The target is a MafI family immunity protein from Gammaproteobacteria, or possibly one domain of it. The site comprises its N-terminal loop, the helix that follows, and a helical patch later in the chain.

Target sequence: MATVAGTKLKSLGETFNDRVSAEELNYALSYIDFGEEPLALEMLCDHICEHEIIITKNEYESICKLNSSLNNPLDKNVINHLKSLISS

The binder is a nanobody, starting from this sequence: DVQLVESGGGLVQPGGSLRLSCAASGRTFGTDLLGWFRQAPGKEREFIGAIELSDNSPYYALSEYGRFTISRDNSKNTLYLQMNSLRPEDTAVYYCAALREDYEKDKWIVAYWGQGTLVTVSS

Computed backbone of the complex, before any changes:
Amino acid sequence: MATVAGTKLKSLGETFNDRVSAEELNYALSYIDFGEEPLALEMLCDHICEHEIIITKNEYESICKLNSSLNNPLDKNVINHLKSLISS
Amino acid sequence: DVQLVESGGGLVQPGGSLRLSCAASGRTFGTDLLGWFRQAPGKEREFIGAIELSDNSPYYALSEYGRFTISRDNSKNTLYLQMNSLRPEDTAVYYCAALREDYEKDKWIVAYWGQGTLVTVSS
């Protein structure tokens, strides 16, 4: 089995299949196969922020949990931006 | 000592749906998740997904299918696998598993396996 963080990040990535192209999603998530889960999370979140993709509250909370478990690779700016993208 | 009993397997036509159940009994000491695996003929056992017992968060292996949903009935300590739009390649023995997290290795380790239930998808 893959790592716990890698599995959780891939599971989170699947929630974006209807909002992120498969090419960009697979590119970001491919870093998990090289043991670069922090980088994969950064790339996914940078893409979400750059393209102003609307996320759910549950997706935001999952990102925050992963960020904490990976020793906080995400900048505070990115976290605040993601919070502003929560629907409703 | 956890006992896991799967049920709900059988023969189903392509495009059909099936819900598998896993009744978990015994001590849950050291168990962090309940999950599903499958093993198709001639292949290695494949992780499908799991639910964390502490908060019922589901996690799925990366899959192009998007057709499977894992859920849990806390009152009965029963895990479910809802399978939709079934295809012949979904034919496999489906296993329920009790997992624990190995924090040093950052991996889930299967502590207990069920005996499995056969799902055959064929016209």
């Amino acid at each position: 089995m893959a790592t716990v963080a890698g599995t959780k990040l891939k599971s989170l990535g699947e929630t974006f299949n209807d909002r992120v192209s498969a090419e960009e999603l697979n590119y970001a998530l491919s870093y998990i196969d090289f043991g670069e889960e922090p980088l994969a999370l950064e790339m996914l979140c940078d893409h979400i922020c750059e393209h102003e993709i609307i996320i759910t509250k549950n997706e935001y909370e999952s990102i925050c949990k992963l960020n904490s478990s990976l020793n906080n690779p995400l900048d505070k700016n990115v976290i605040n931006h993601l919070k502003s993208l929560i629907s409703s | 000592d956890v006992q896991l009993v799967e049920s709900g397997g059988g023969l189903v036509q392509p495009g059909g749906s099936l819900r598998l159940s896993c009744a978990a009994s015994g001590r849950t000491f050291g168990t962090d998740l309940l999950g599903w695996f499958r093993q198709a003929p001639g292949k290695e056992r494949e992780f499908i997904g799991a639910i964390e017992l502490s908060d019922n968060s589901p996690y799925y292996a990366l899959s192009e299918y998007g057709r499977f949903t894992i859920s849990r009935d806390n009152s009965k300590n029963t895990l479910y696998l809802q399978m939709n739009s079934l295809r012949p390649e979904d034919t496999a023995v489906y296993y329920c598993a009790a997992l624990r997290e190995d924090y040093e290795k950052d991996k889930w380790i299967v502590a207990y396996w069920g005996q499995g239930t056969l799902v055959t998808v064929s016209s």

All structures here are predicted, and every binding outcome is computed from them rather than measured.

In the starting model, binder W108 in CDR3 lies against target M1, V4, T7 and K8, while framework F37 and F47 also cover target M1. In CDR2, E52 and D55 form salt bridges with target K8 and K65, respectively. Each candidate is built on, and compared with, the best design so far, called the template. Substitutions are always in the binder.

The first candidate is P58G/Y59W in CDR2, where P58 only grazes target S11 and Y59 rests against target K8 and S11. Set against the template, it is predicted to be a stronger binder. W59 keeps the tyrosine's contacts and reaches target S62, while G58 stays marginal. Binder F47 now meets target T7, and binder S57 hydrogen-bonds to target K65. The larger ring plausibly spans the helices better, though this pair cannot apportion credit. Both substitutions enter the template.

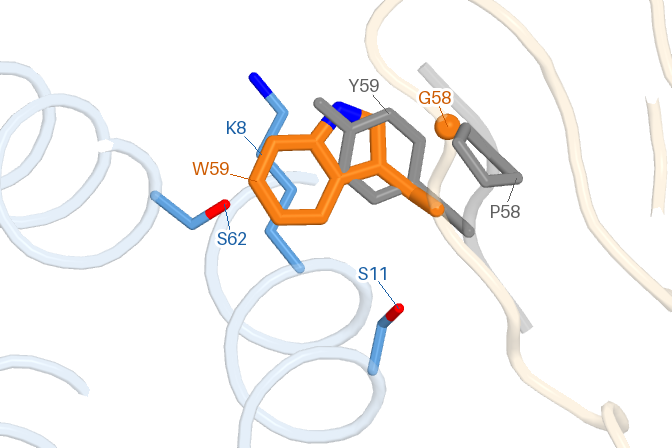
P58G/Y59W beside target K8, S11 and S62, with old side chains gray, new ones orange and target residues blue. In every panel, a dashed line is a polar contact in that particular model; the description keeps to bonds found in a majority of the models.

D55S/E101T replaces the acid paired with target K65 and a CDR3 glutamate touching target V4. Its modelled grip is looser than before. Neither new residue holds a steady contact, and binder S57 loses its hydrogen bond. Lost charge pairing, shorter reach or both may be responsible.

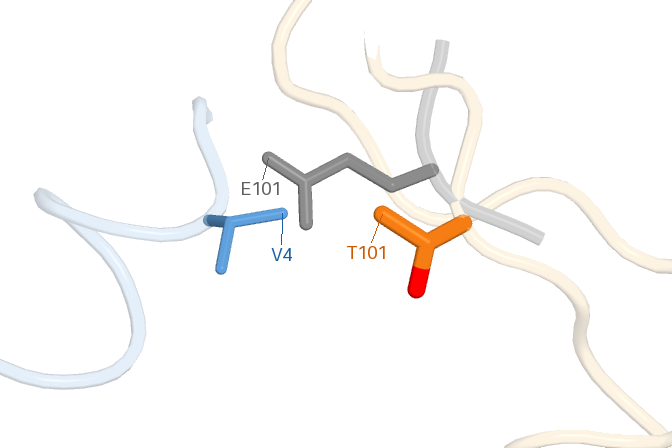
E101T beside target V4.

D55E/D106V lengthens the acid facing target K65 and changes a CDR3 residue whose backbone hydrogen-bonds to that of target V4. This binder is expected to stick far worse than the template. No reliable pose emerges, so strain from a β-branched valine at the backbone pairing is only a possibility.

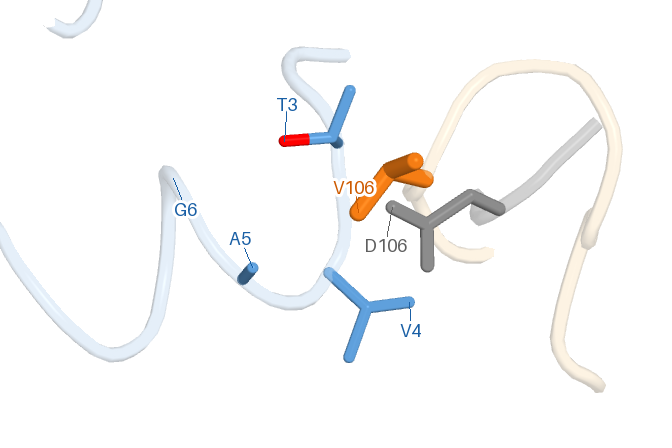
D106V overlaid on the template's pose, near target T3, V4, A5 and G6.

W59Y/W108M exchanges the tryptophan on target K8, S11 and S62 and the one on target M1, V4, T7 and K8. The variant is computed to be a far weaker binder, and its placement is uncertain. Shrinking both side chains probably removes too much packing surface.

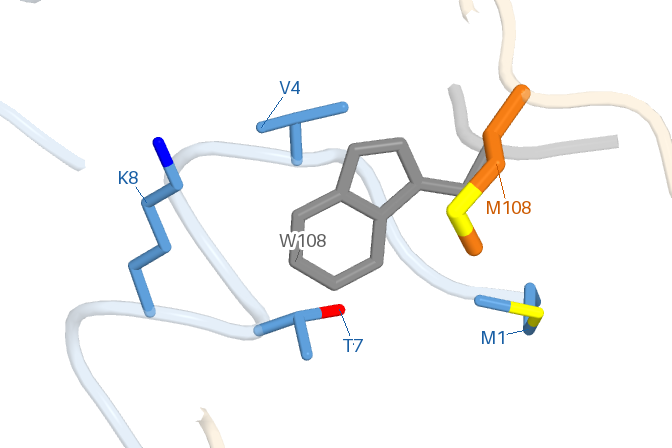
W108M overlaid on the template's pose, near target M1, V4, T7 and K8.

W59Y alone returns tyrosine to the position against target K8, S11 and S62, leaving binder G58 in place. The predicted grip loosens. Tyrosine no longer reaches target S62, and the contacts of binder F47 with target T7 and binder S57 with target K65 disappear. This isolates a benefit from tryptophan, probably through its broader ring.

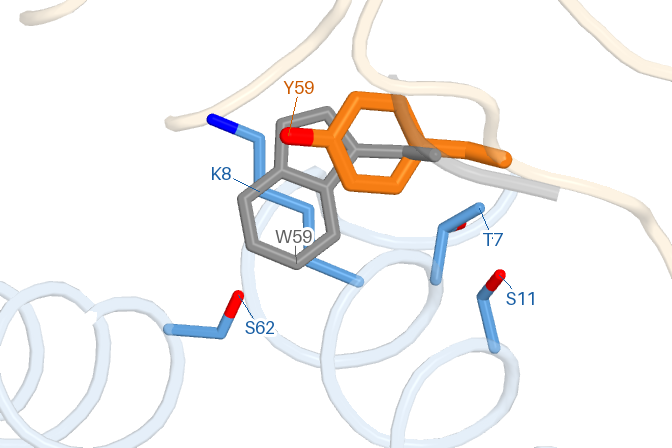
W59Y with target T7, K8, S11 and S62.

E52D/W108Y shortens the acid paired with target K8 and swaps the indole covering the target's N-terminal stretch for a phenol. The candidate is predicted to adhere far worse than the template and has no dependable pose. Charge and aromaticity are both conserved, which suggests that reach or shape matters at one or both positions.

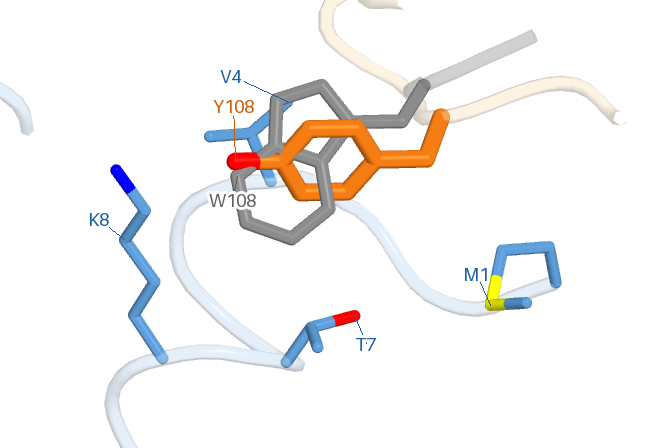
W108Y with target M1, V4, T7 and K8.

E52V/D55N neutralizes the CDR2 acids that pair with target K8 and K65. Against the template, it is modelled as a much weaker binder. Its contacts cannot be assigned, but neither valine nor asparagine can form a salt bridge, so lost charge complementarity is a likely cause.

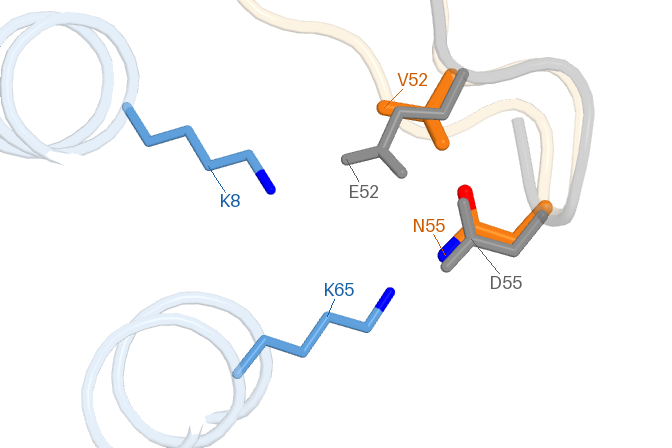
E52V/D55N overlaid on the template's pose, near target K8 and K65.

E52Y/E101A puts a ring in place of the acid at target K8 and trims the glutamate touching target V4. The computed hold is far looser, with no settled binding geometry. Removing negative charge near the lysine may account for this, although added bulk or lost packing could contribute.

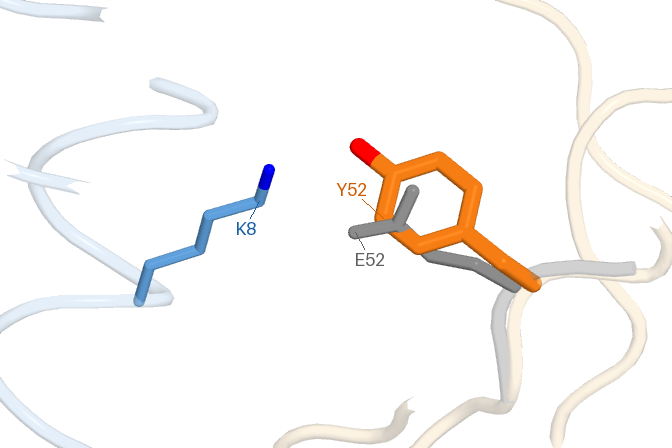
E52Y overlaid on the template's pose, near target K8.

D106L changes only the residue whose backbone pairs with target V4. The binder bearing it is expected to stick less well than the template. Leucine preserves that hydrogen bond, which needs no particular side chain, so the contacts do not explain the decline.

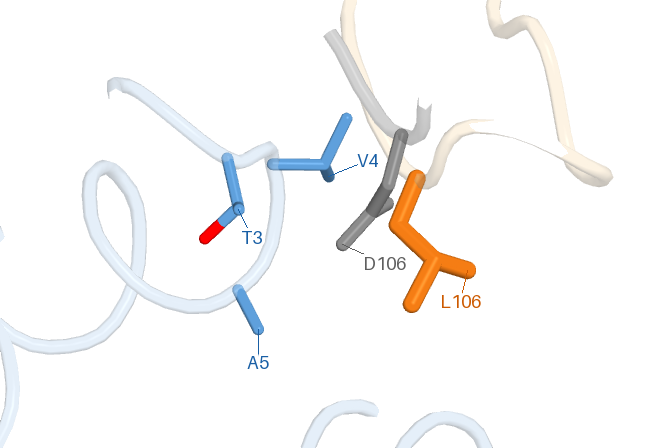
D106L with target T3, V4 and A5.

K107V/W108Y alters CDR3 neighbors: K107 brushes target M1 through V4, and W108 sits against target M1, V4, T7 and K8. The prediction is a far weaker binder, without a trustworthy pose. W108Y also appears in an earlier large loss, which casts suspicion on it without clearing K107V.

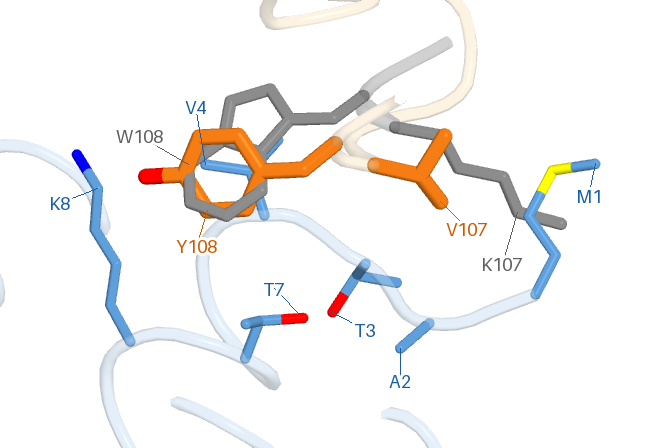
K107V/W108Y with target M1, A2, T3, V4, T7 and K8.

L34M/W108F pairs a change at a CDR1 residue lacking steady target contact with phenylalanine in place of the indole over target M1, V4, T7 and K8. The modelled grip is much looser, and the pose is unresolved. A benzene ring may be too small here, though an indirect effect of L34M remains possible.

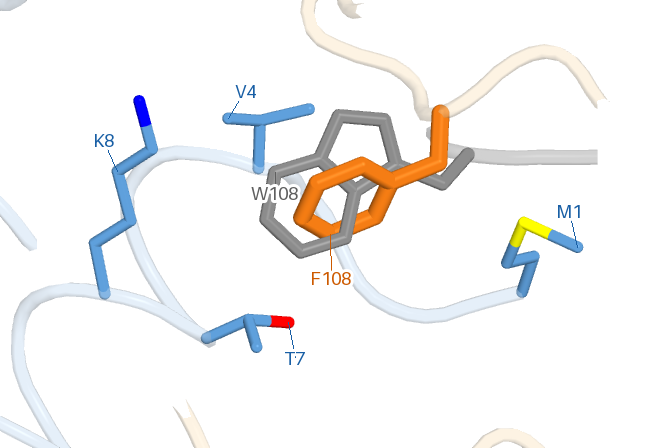
W108F with target M1, V4, T7 and K8.

D55S/W108S places serine both at the salt bridge to target K65 and at the packing site on the target's N-terminal stretch. This binder is predicted to attach far worse than the template, with no credible placement. Serine offers neither charge nor a broad nonpolar face, so both regions probably suffer.

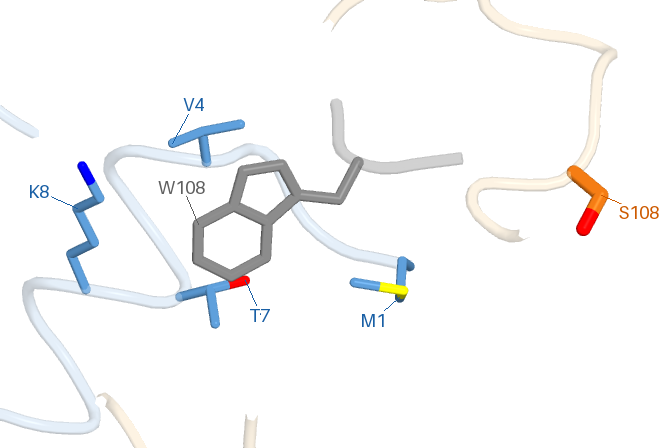
W108S overlaid on the template's pose, near target M1, V4, T7 and K8.

W59Y/I109V changes the ring on target K8, S11 and S62, along with a CDR3 residue that has no persistent target contact. It is computed to be a weaker binder than the template. V109 stays uninvolved, and contacts with target S62, T7 and K65 are lost just as with W59Y alone, so the tyrosine is probably explanation enough.

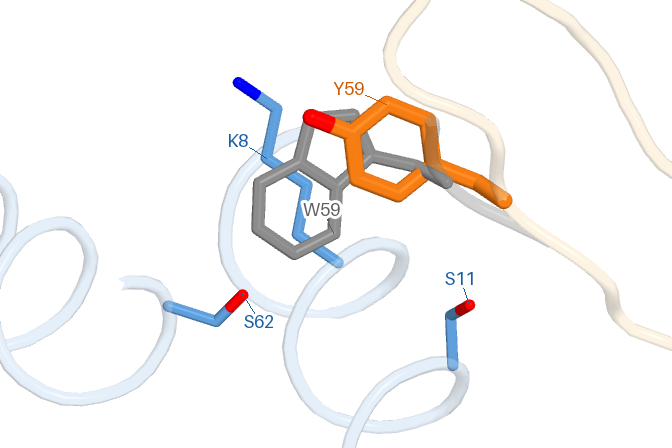
W59Y with target K8, S11 and S62.

W59Y/D106N combines the same ring exchange with an amide in place of the aspartate whose backbone pairs with target V4. Its expected grip is far looser, and no clear pose forms. Because W59Y alone costs less, D106N appears to add to the loss in this setting, for reasons the models do not show.

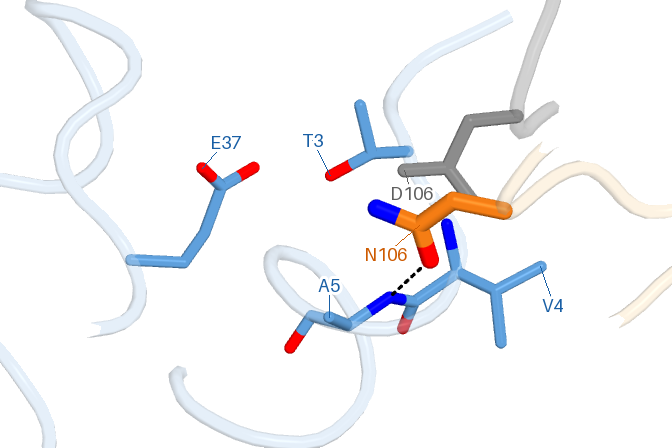
D106N with target T3, V4, A5 and E37.

L33Y, made on a template that still carries only P58G/Y59W, replaces a CDR1 leucine with no steady target contact. The resulting binder is predicted to stick better. Y33 both lies against target K8 and hydrogen-bonds to it. Binder E101 gains a salt bridge to that lysine, and binder D106 touches target V4 and hydrogen-bonds to the backbone of target A5. Meanwhile, binder F47 leaves target T7 and binder W108 leaves target K8. Tyrosine probably suits lysine because its ring can cover the aliphatic stem while its hydroxyl offers a polar partner. L33Y joins the template.

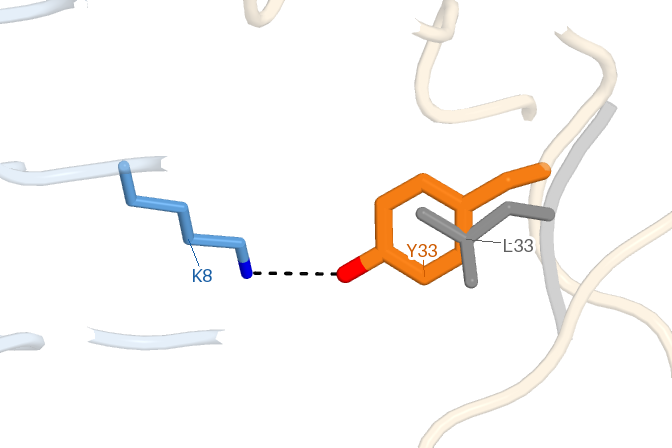
L33Y beside target K8.

D106H/K107L replaces the aspartate now engaging target V4 and A5 and a lysine that only skims target V4. Set against the updated template, it is modelled as a stronger binder. H106 keeps only the backbone pairing with target V4, L107 settles against target T3, and binder W108 gains a backbone hydrogen bond with target A2. Binder E101 loses its salt bridge to target K8. A closer, strand-like fit along the target's N-terminus may outweigh the losses, but neither substitution can be credited separately. Both are carried forward.

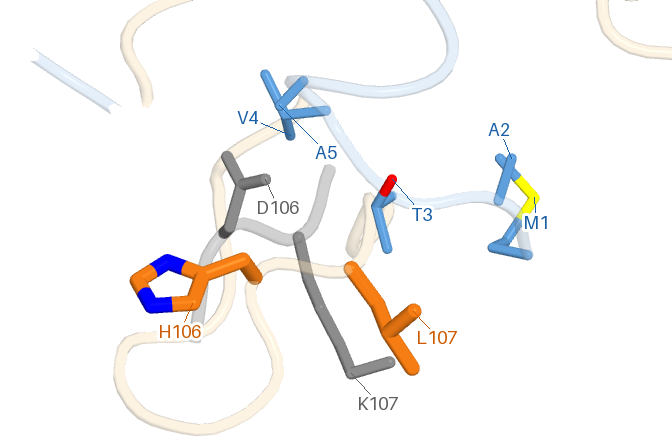
D106H/K107L with target M1, A2, T3, V4 and A5.

D55E/H106I extends the acid paired with target K65 and replaces the histidine backbone-bonded to target V4. The computed grip is looser than before. Both interactions survive, I106 touches target T3, and binder E101 regains target K8. However, binder L107 loses target T3, binder W108 loses its backbone bond to target A2, and binder E52 loses a salt bridge that it makes to target K65 in the template. Disturbance of these neighbors may be the cost.

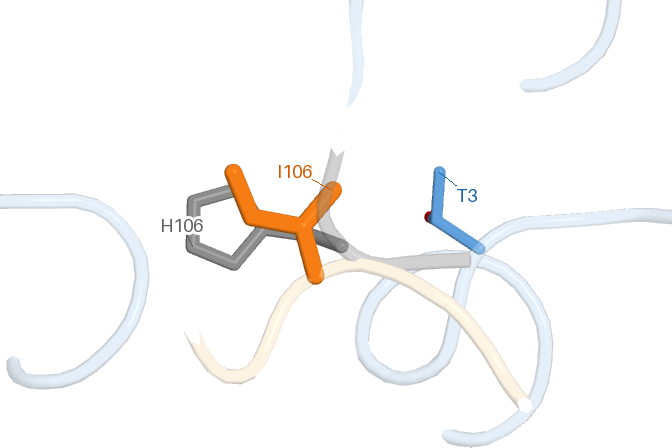
H106I beside target T3.

W59Q/E101F replaces the indole, now against target K8 and S62, and the glutamate on target V4. This candidate is expected to adhere much worse than the template and cannot be placed reliably. Losing the ring fits the earlier preference for tryptophan, though phenylalanine may also crowd the interface.

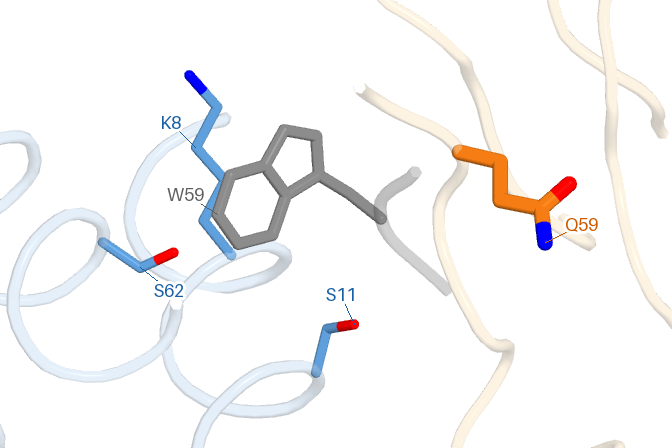
W59Q overlaid on the template's pose, near target K8, S11 and S62.

E52Y/E101M exchanges the glutamate bridging target K8 and K65 and the one touching target V4. It is predicted to be a far weaker binder, again without a dependable pose. As with the earlier E52Y pair, removing acids near the target's lysines is a plausible cause.

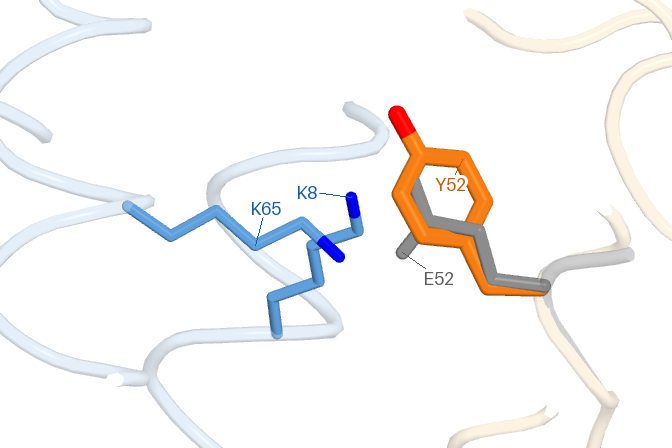
E52Y overlaid on the template's pose, near target K8 and K65.

The best design of the series carries L33Y/P58G/Y59W/D106H/K107L. It is predicted to bind far better than the start, and its interface is modelled with confidence.

Its sequence is: DVQLVESGGGLVQPGGSLRLSCAASGRTFGTDYLGWFRQAPGKEREFIGAIELSDNSGWYALSEYGRFTISRDNSKNTLYLQMNSLRPEDTAVYYCAALREDYEKHLWIVAYWGQGTLVTVSS

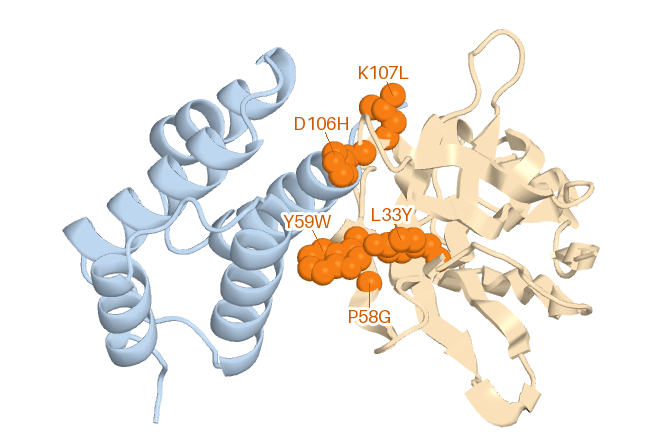
The final complex, with the target pale blue, the binder pale orange and side chains that differ from the start as orange spheres.

The predictions favor a binder that meets the target's lysines with aromatic rings and acids. Tyrosine at binder position 33 and tryptophan at 59 lie against target K8, the latter also reaching target S62, and each is supported by a single-substitution comparison. Binder E52 pairs with target K8 and K65, and binder D55 with target K65.

They also favor close coverage of the target's N-terminus. Binder W108 spans target M1, A2, V4 and T7, assisted by binder F37 and F47 on target M1 and binder E101 on target V4. The backbones of binder H106 and W108 pair with the target chain, and histidine at 106 with leucine at 107 is preferred as a unit. Further along the helix, binder Y60 supplies a backbone hydrogen bond to target S11.

The changes to avoid in the binder are smaller side chains at 59 or 108, neutralized or resized acids at 52 and 55, replacement of E101, and aliphatic residues at 106. Of these, only W59Y and D106L are tested alone, so the other cautions rest on predicted losses from paired substitutions.